Biochemist: The starting design is a minibinder against a DUF2249 domain-containing protein from Brachybacterium.

Target: MTQDLPFPGQPSQGGHQCGCDEHEADVPRLNASQIPHAIRHAAVFGALDAIRPGFAMDLVAPHDPKPLLAQAEERYAGAIDVRYLVSGPEEWVLRLTKTA

Binder: DDDDDDDDDDDEIEKKADAVAAVIEDLIKSGELNEDTAEDKIAEVFAKLGIGGDSEELQKELAKAVILTIQATNGNIDVKKFVKGMLKFIKDSS

Here is the predicted structure of the unmutated complex.
């Protein structure tokens, strides 16, 4: 006579812990080198105007875009957080996050 | 000098942004934004609205920038806000 015992093995069933972090993969990426130089800043700032606070876009550039970053600081009063994802020397990728 | 009629410029930018956005949204709906003619169609709207002055080259460059940005966001962008922001930057920089 044997009775098989149930396994109460109460594992934590919190397989949902990554819900907050999984969605970062959808940051749009704008390649500045494809935009003609004369209107490059206008296009980038138009895009920044169109995204909501708390959201970001990535900018790909062939050089460190310091003049654009200086204009962004002035235009948005410091409400653009800049993070270098790639710092050259052949390619620069900056994540521009709109904080307000 | 002063307080002036410059407030009318904001209304003009809004009207221009509406007109440009309507054309772009139609191109998106018809699937024509990815066609070779989209740049010329958008540049023609810029020219008709006096955006970019008399420079056909600049108007085509603006059109290209619009197409690239919308494609980069996979169409998930407020087209009117984008165009309005771009036009405001151009005005503020002049």
């Amino acid at each position: 006579m044997t009775q098989d015992l149930p396994f109460p093995g109460q594992p934590s069933q919190g397989g949902h812990q990554c819900g907050c972090d999984e969605h970062e993969a959808d940051v749009p990426r704008l390649n500045a080198s494809q935009i003609p130089h004369a209107i490059r800043h206008a296009a980038v700032f138009g895009a920044l105007d169109a995204i909501r606070p708390g959201f970001a876009m990535d900018l790909v550039a062939p050089h460190d875009p310091k003049p654009l970053l200086a204009q962004a600081e002035e235009r948005y009063a410091g409400a653009i957080d800049v993070r270098y994802l790639v710092s050259g020397p052949e390619e620069w990728v900056l994540r521009l996050t709109k904080t307000a | 000098d002063d307080d002036d009629d410059d407030d009318d410029d904001d209304d003009e930018i809004e009207k221009k942004a509406d007109a440009v956005a309507a054309v772009i949204e139609d191109l998106i709906k018809s699937g024509e934004l990815n066609e070779d003619t989209a740049e010329d169609k958008i540049a023609e709207v810029f020219a008709k609205l006096g955006i970019g002055g008399d420079s056909e080259e600049l108007q085509k460059e603006l059109a290209k920038a619009v197409i690239l940005t919308i494609q980069a966001t996979n169409g998930n962008i407020d087209v009117k806000k984008f165009v309005k922001g771009m036009l405001k930057f151009i005005k503020d920089s002049s």

How does it sit?

Structural biologist: Its third helix lies against the target's Pro28, Gln34, Pro36 and Ile39. Its fourth covers an alanine-rich target helix from His41 to Ala50. All structures and outcomes here are computed, with no experiment behind them.

Biochemist: Binder loop residue Ile77 touches target Ala50, which Asp78 only grazes. How does Ile77Leu/Asp78Phe affect binding?

Structural biologist: Very negatively, the predictions say. No reliable bound arrangement emerges, so contacts cannot explain why.

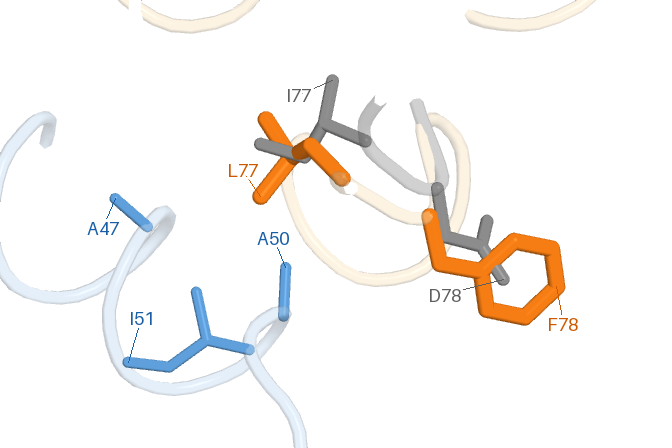
Ile77Leu/Asp78Phe near target Ala47, Ala50 and Ile51, with old side chains gray, new ones orange and target residues blue. Dashes in these pictures mark polar contacts in a single prediction; the text follows the consensus of the predictions, so the two can differ.

Biochemist: Binder Leu68 meets target Gln34, and Lys81 meets target Ala50. Does Leu68Gln/Lys81Glu hold on as well?

Structural biologist: No, its predicted hold is far weaker, and its placement is uncertain. Both sites may prefer nonpolar contact.

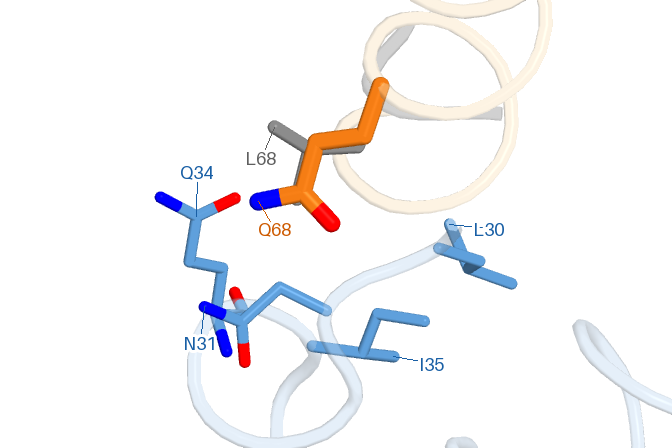
Leu68Gln, overlaid on the earlier pose, near target Gln34 and Ile35.

Biochemist: Asp40Glu/Leu68Gln repeats the mutation beside target Gln34 and alters binder Asp40, which has no stable contact. Would it improve our hit?

Structural biologist: No, it is a predicted setback. Gln68 hydrogen-bonds to target Gln34, while Glu40 stays uninvolved. The bond may not repay the cost of taking an amide out of water.

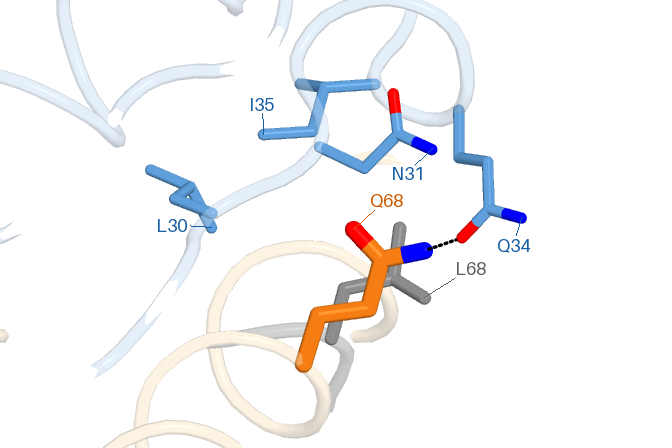
Leu68Gln beside target Leu30, Asn31, Gln34 and Ile35.

Biochemist: Binder Lys64 brushes target Gln34, and Thr69 skims target Leu30, Ala43 and Ala47. True or false: Lys64Gln/Thr69Asp weakens binding.

Structural biologist: True, and greatly, as modelled. The mutant finds no convincing position, perhaps because aspartate brings charge to a nonpolar patch.

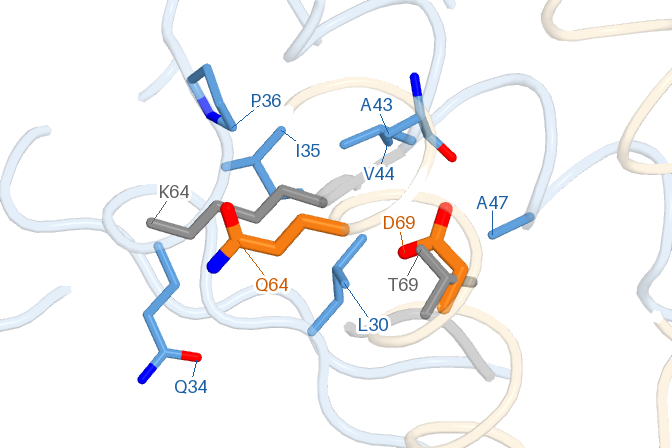
Lys64Gln/Thr69Asp with target Leu30, Gln34, Ala43 and Ala47.

Biochemist: Binder Phe82 covers target Ala43, Gly46 and Ala47, while Leu68 meets target Gln34. What happens with Leu68Pro/Phe82Leu?

Structural biologist: Predicted binding drops sharply. Pro68 makes no lasting contact, and Leu82 loses target Ala43. Proline may distort the third helix, and leucine offers less surface than a ring.

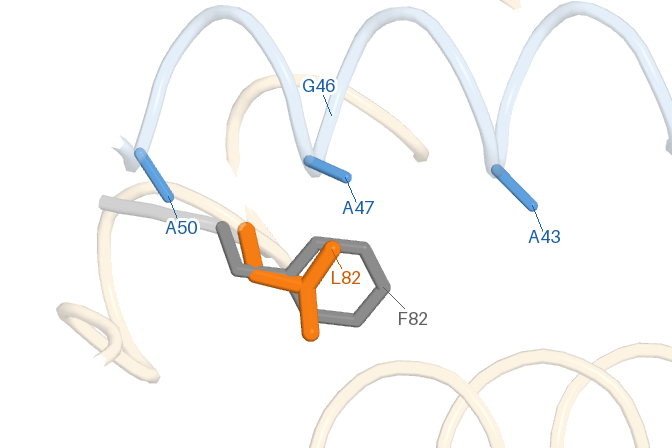
Phe82Leu against target Ala43, Gly46 and Ala47.

Biochemist: Binder Gly85 grazes target Gly46, Asp49 and Arg75, and Phe89 rests on target His41, Ala42 and Phe45. What is the impact of Gly85Tyr/Phe89Trp?

Structural biologist: Strongly negative, by prediction, with no dependable docking. Two enlarged side chains a turn apart may crowd the target helix.

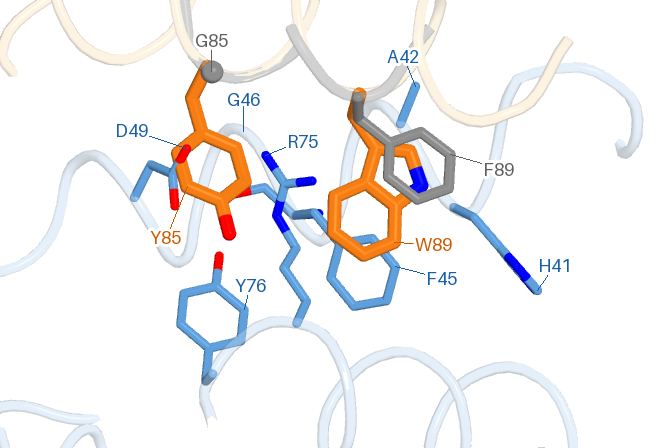
Gly85Tyr/Phe89Trp, overlaid on the earlier pose, near target His41, Phe45 and Arg75.

Biochemist: Binder Glu61 contacts target Pro36, and Lys81 target Ala50. Does Glu61Lys/Lys81Arg keep its grip?

Structural biologist: No, the computed grip is much weaker. Lys61 only brushes target Ile39. Arg81 keeps target Ala50 but nears target Arg52, suggesting repulsion. New contacts from binder Ala65 and Ile77 to target Ile39 and Ala47, respectively, do not compensate.

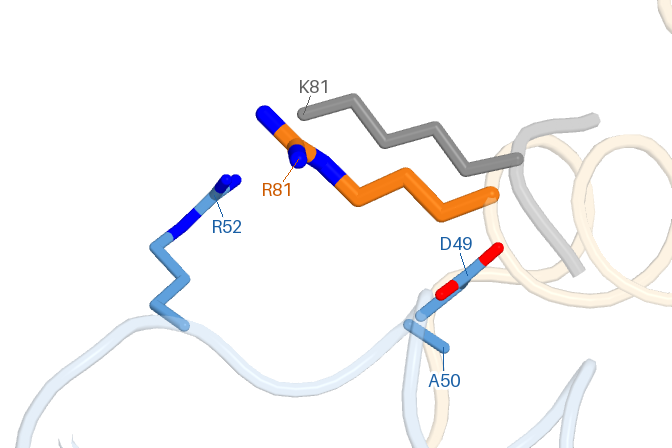
Lys81Arg with target Asp49, Ala50 and Arg52.

Biochemist: Binder Lys88 just reaches target Arg75, and Leu68 sits on target Gln34. Would switching to Leu68Met/Lys88Phe help?

Structural biologist: No, a large setback is expected. The complex is too uncertain to reveal the cause.

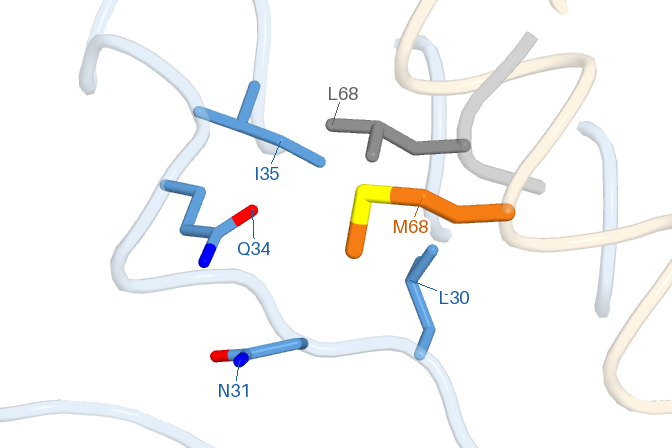
Leu68Met near target Gln34 and Ile35.

Biochemist: Binder Thr73 touches target Pro28, and Lys81 target Ala50. True or false: Thr73Val/Lys81Glu binds less well.

Structural biologist: True, as predicted. Both contacts survive, so they don't explain it, though Glu81 might be repelled by target Asp49.

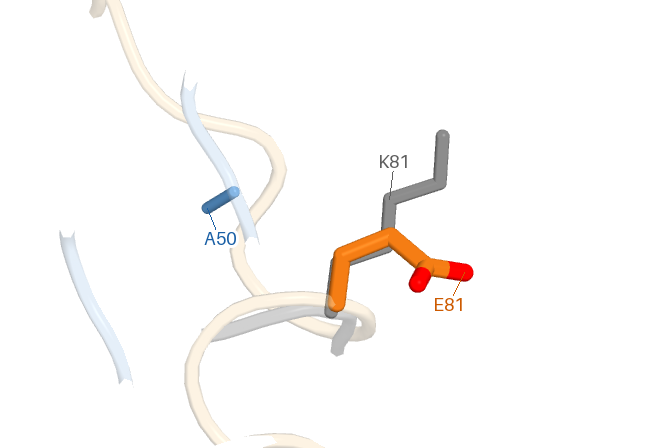
Lys81Glu beside target Ala50.

Biochemist: Binder Leu58 skims target Ile39, and Phe82 spans target Ala43, Gly46 and Ala47. What happens with Leu58Arg/Phe82Gly?

Structural biologist: Modelled binding falls steeply, leaving no clear binding mode. Losing the ring plausibly uncovers that flat patch, though the arginine may contribute.

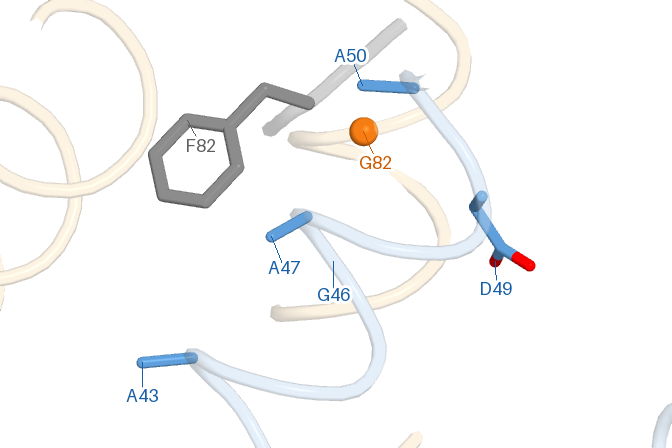
Phe82Gly opposite target Ala43, Gly46 and Ala47.

Biochemist: Leu68Ile/Lys81Ile changes the residues on target Gln34 and Ala50. How would you describe its impact?

Structural biologist: Positive, the predictions suggest, so it becomes the template for further mutation. Ile68 adds target Ile35, and Ile81 adds target Asp49. Binder Lys64 also gains target Pro36, and Ile77 target Ala47. Branched hydrocarbon may fit these surfaces more snugly, but neither mutation can be credited alone.

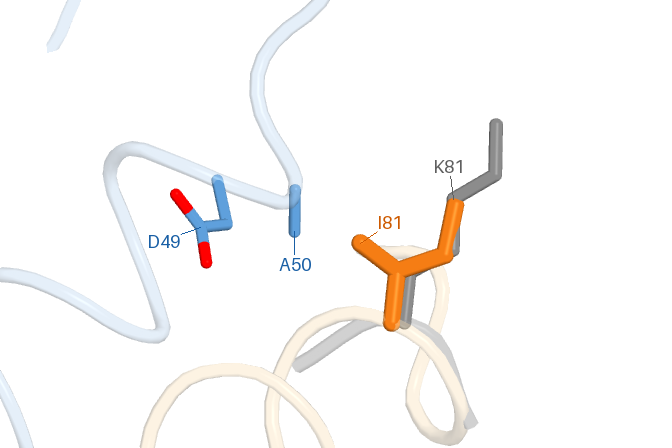
Lys81Ile with target Asp49 and Ala50.

Biochemist: With binder Lys64 on target Pro36, and Ile68 on target Gln34 and Ile35, does Lys64Arg/Ile68Gln hold on as well?

Structural biologist: No, far less well in the prediction. Gln68 touches target Gln34 and hydrogen-bonds to the backbone there and at Ile35, and binder Thr69 gains target Leu30. However, Arg64 disengages and Ile81 loses target Asp49. Polar bonds seem a poor substitute for that packing.

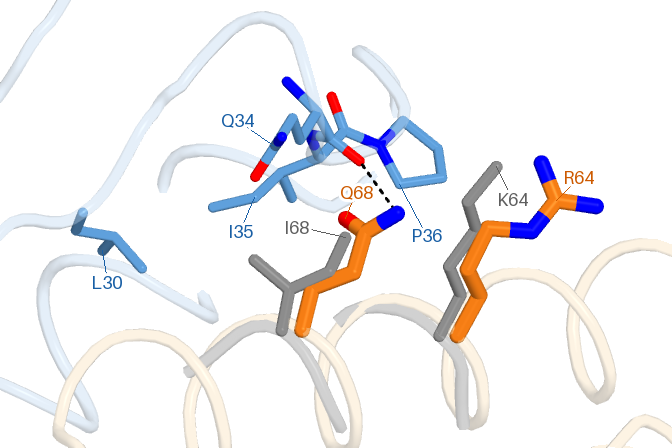
Lys64Arg/Ile68Gln near target Gln34, Ile35 and Pro36.

Biochemist: Binder Leu62 meets target Ile39, and Met86 target Ala42 and Ala43. Would Leu62Tyr/Met86Phe improve on the template?

Structural biologist: No, it is a computed step back. Both rings keep those partners and binder Thr69 gains target Leu30, but binder Ile90 loses target Ala42. The added bulk may lift the fourth helix's end.

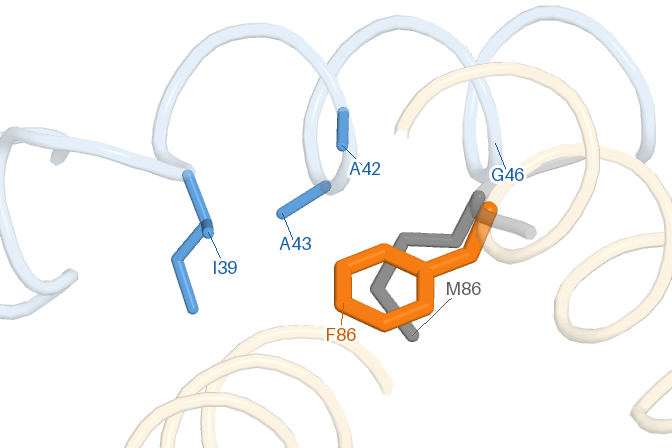
Met86Phe against target Ala42 and Ala43.

Biochemist: Binder Ile68 touches target Gln34 and Ile35, and Phe82 the patch around target Gly46. True or false: Ile68Tyr/Phe82Tyr weakens binding.

Structural biologist: True, by a wide predicted margin. Tyr68 adds target Leu30 and Asn31, hydrogen-bonding to the latter's backbone, while binder Ala72 loses Leu30. Tyr82 keeps the same partners. Crowding at 68 or a buried hydroxyl at 82 could be responsible.

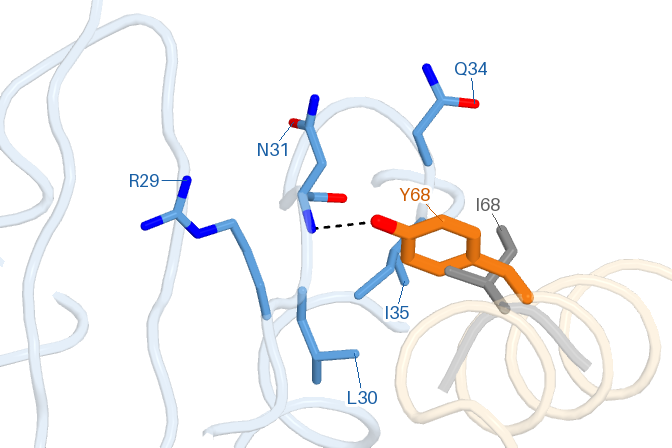
Ile68Tyr among target Leu30, Asn31, Gln34 and Ile35.

Biochemist: Binder Asp5 has no regular partner, and Glu61 touches target Pro36. What happens with Asp5Leu/Glu61Asp?

Structural biologist: Predicted binding goes up, and this becomes the template. Leu5 stays uninvolved, Asp61 keeps target Pro36, and binder Ile77 loses target Ala47, so the contacts leave the gain unexplained.

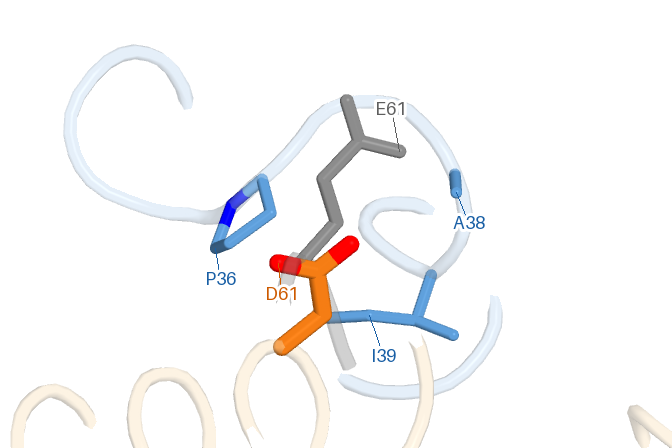
Glu61Asp near target Pro36, Ala38 and Ile39.

Biochemist: Binder Ile24, in the first helix, is off the interface. Phe89 now touches target His41, Ala42, Phe45, Gln71 and Arg75. What is the impact of Ile24Val/Phe89Tyr?

Structural biologist: Positive, as modelled, and both are kept. Val24 stays off the interface. Tyr89 no longer rests on target Arg75, but retains His41, Ala42 and Phe45 and hydrogen-bonds to Gln71. Adding a bond while preserving the ring's main packing may explain the gain, although Val24 could contribute.

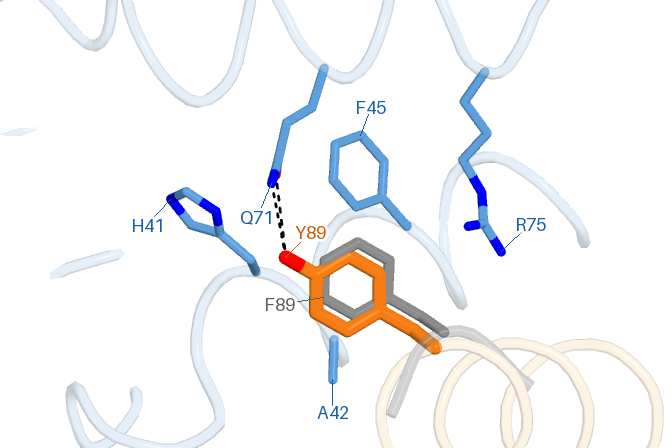
Phe89Tyr with target His41, Ala42, Phe45, Gln71 and Arg75.

Biochemist: Which design is best overall?

Structural biologist: The Asp5Leu/Ile24Val/Glu61Asp/Leu68Ile/Lys81Ile/Phe89Tyr mutant, predicted to bind far better than the start, with a confidently modelled interface.

Its sequence: DDDDLDDDDDDEIEKKADAVAAVVEDLIKSGELNEDTAEDKIAEVFAKLGIGGDSEELQKDLAKAVIITIQATNGNIDVKIFVKGMLKYIKDSS

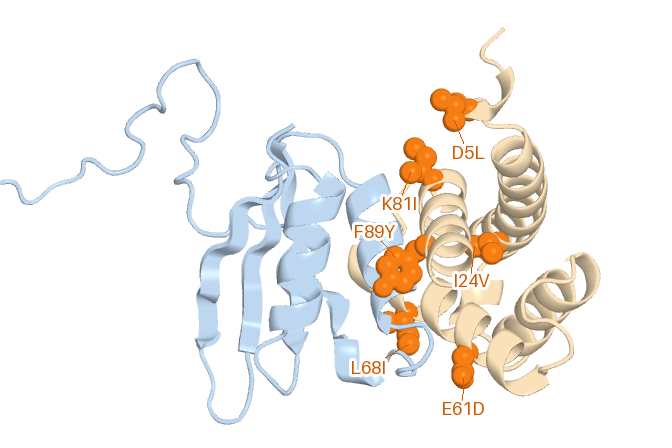
The final complex, with the target pale blue, the binder pale orange and side chains changed from the start as orange spheres.

Biochemist: What does this target want from a binder?

Structural biologist: The predictions favor closely fitted, mostly nonpolar side chains, though paired mutations make individual preferences tentative. On the binder's fourth helix, Phe82, Met86 and Ile90 cover the target's small Ala42, Ala43, Gly46 and Ala47. Binder Ile77 and Ile81 meet target Ala50, while Tyr89 offers a ring to target His41 and Phe45 and a hydrogen bond to Gln71.

On the third helix, Ile68 suits target Gln34 and Ile35. Around it, binder Asp61 and Lys64 meet target Pro36, while Leu62, Ala72 and Thr73 meet target Ile39, Leu30 and Pro28, respectively.

In the binder, the predictions discourage charge at 69 or 81, replacing Phe82, and extra bulk along the fourth helix's contact face. They also disfavor glutamine, proline, methionine or tyrosine at 68, even where a new hydrogen bond forms.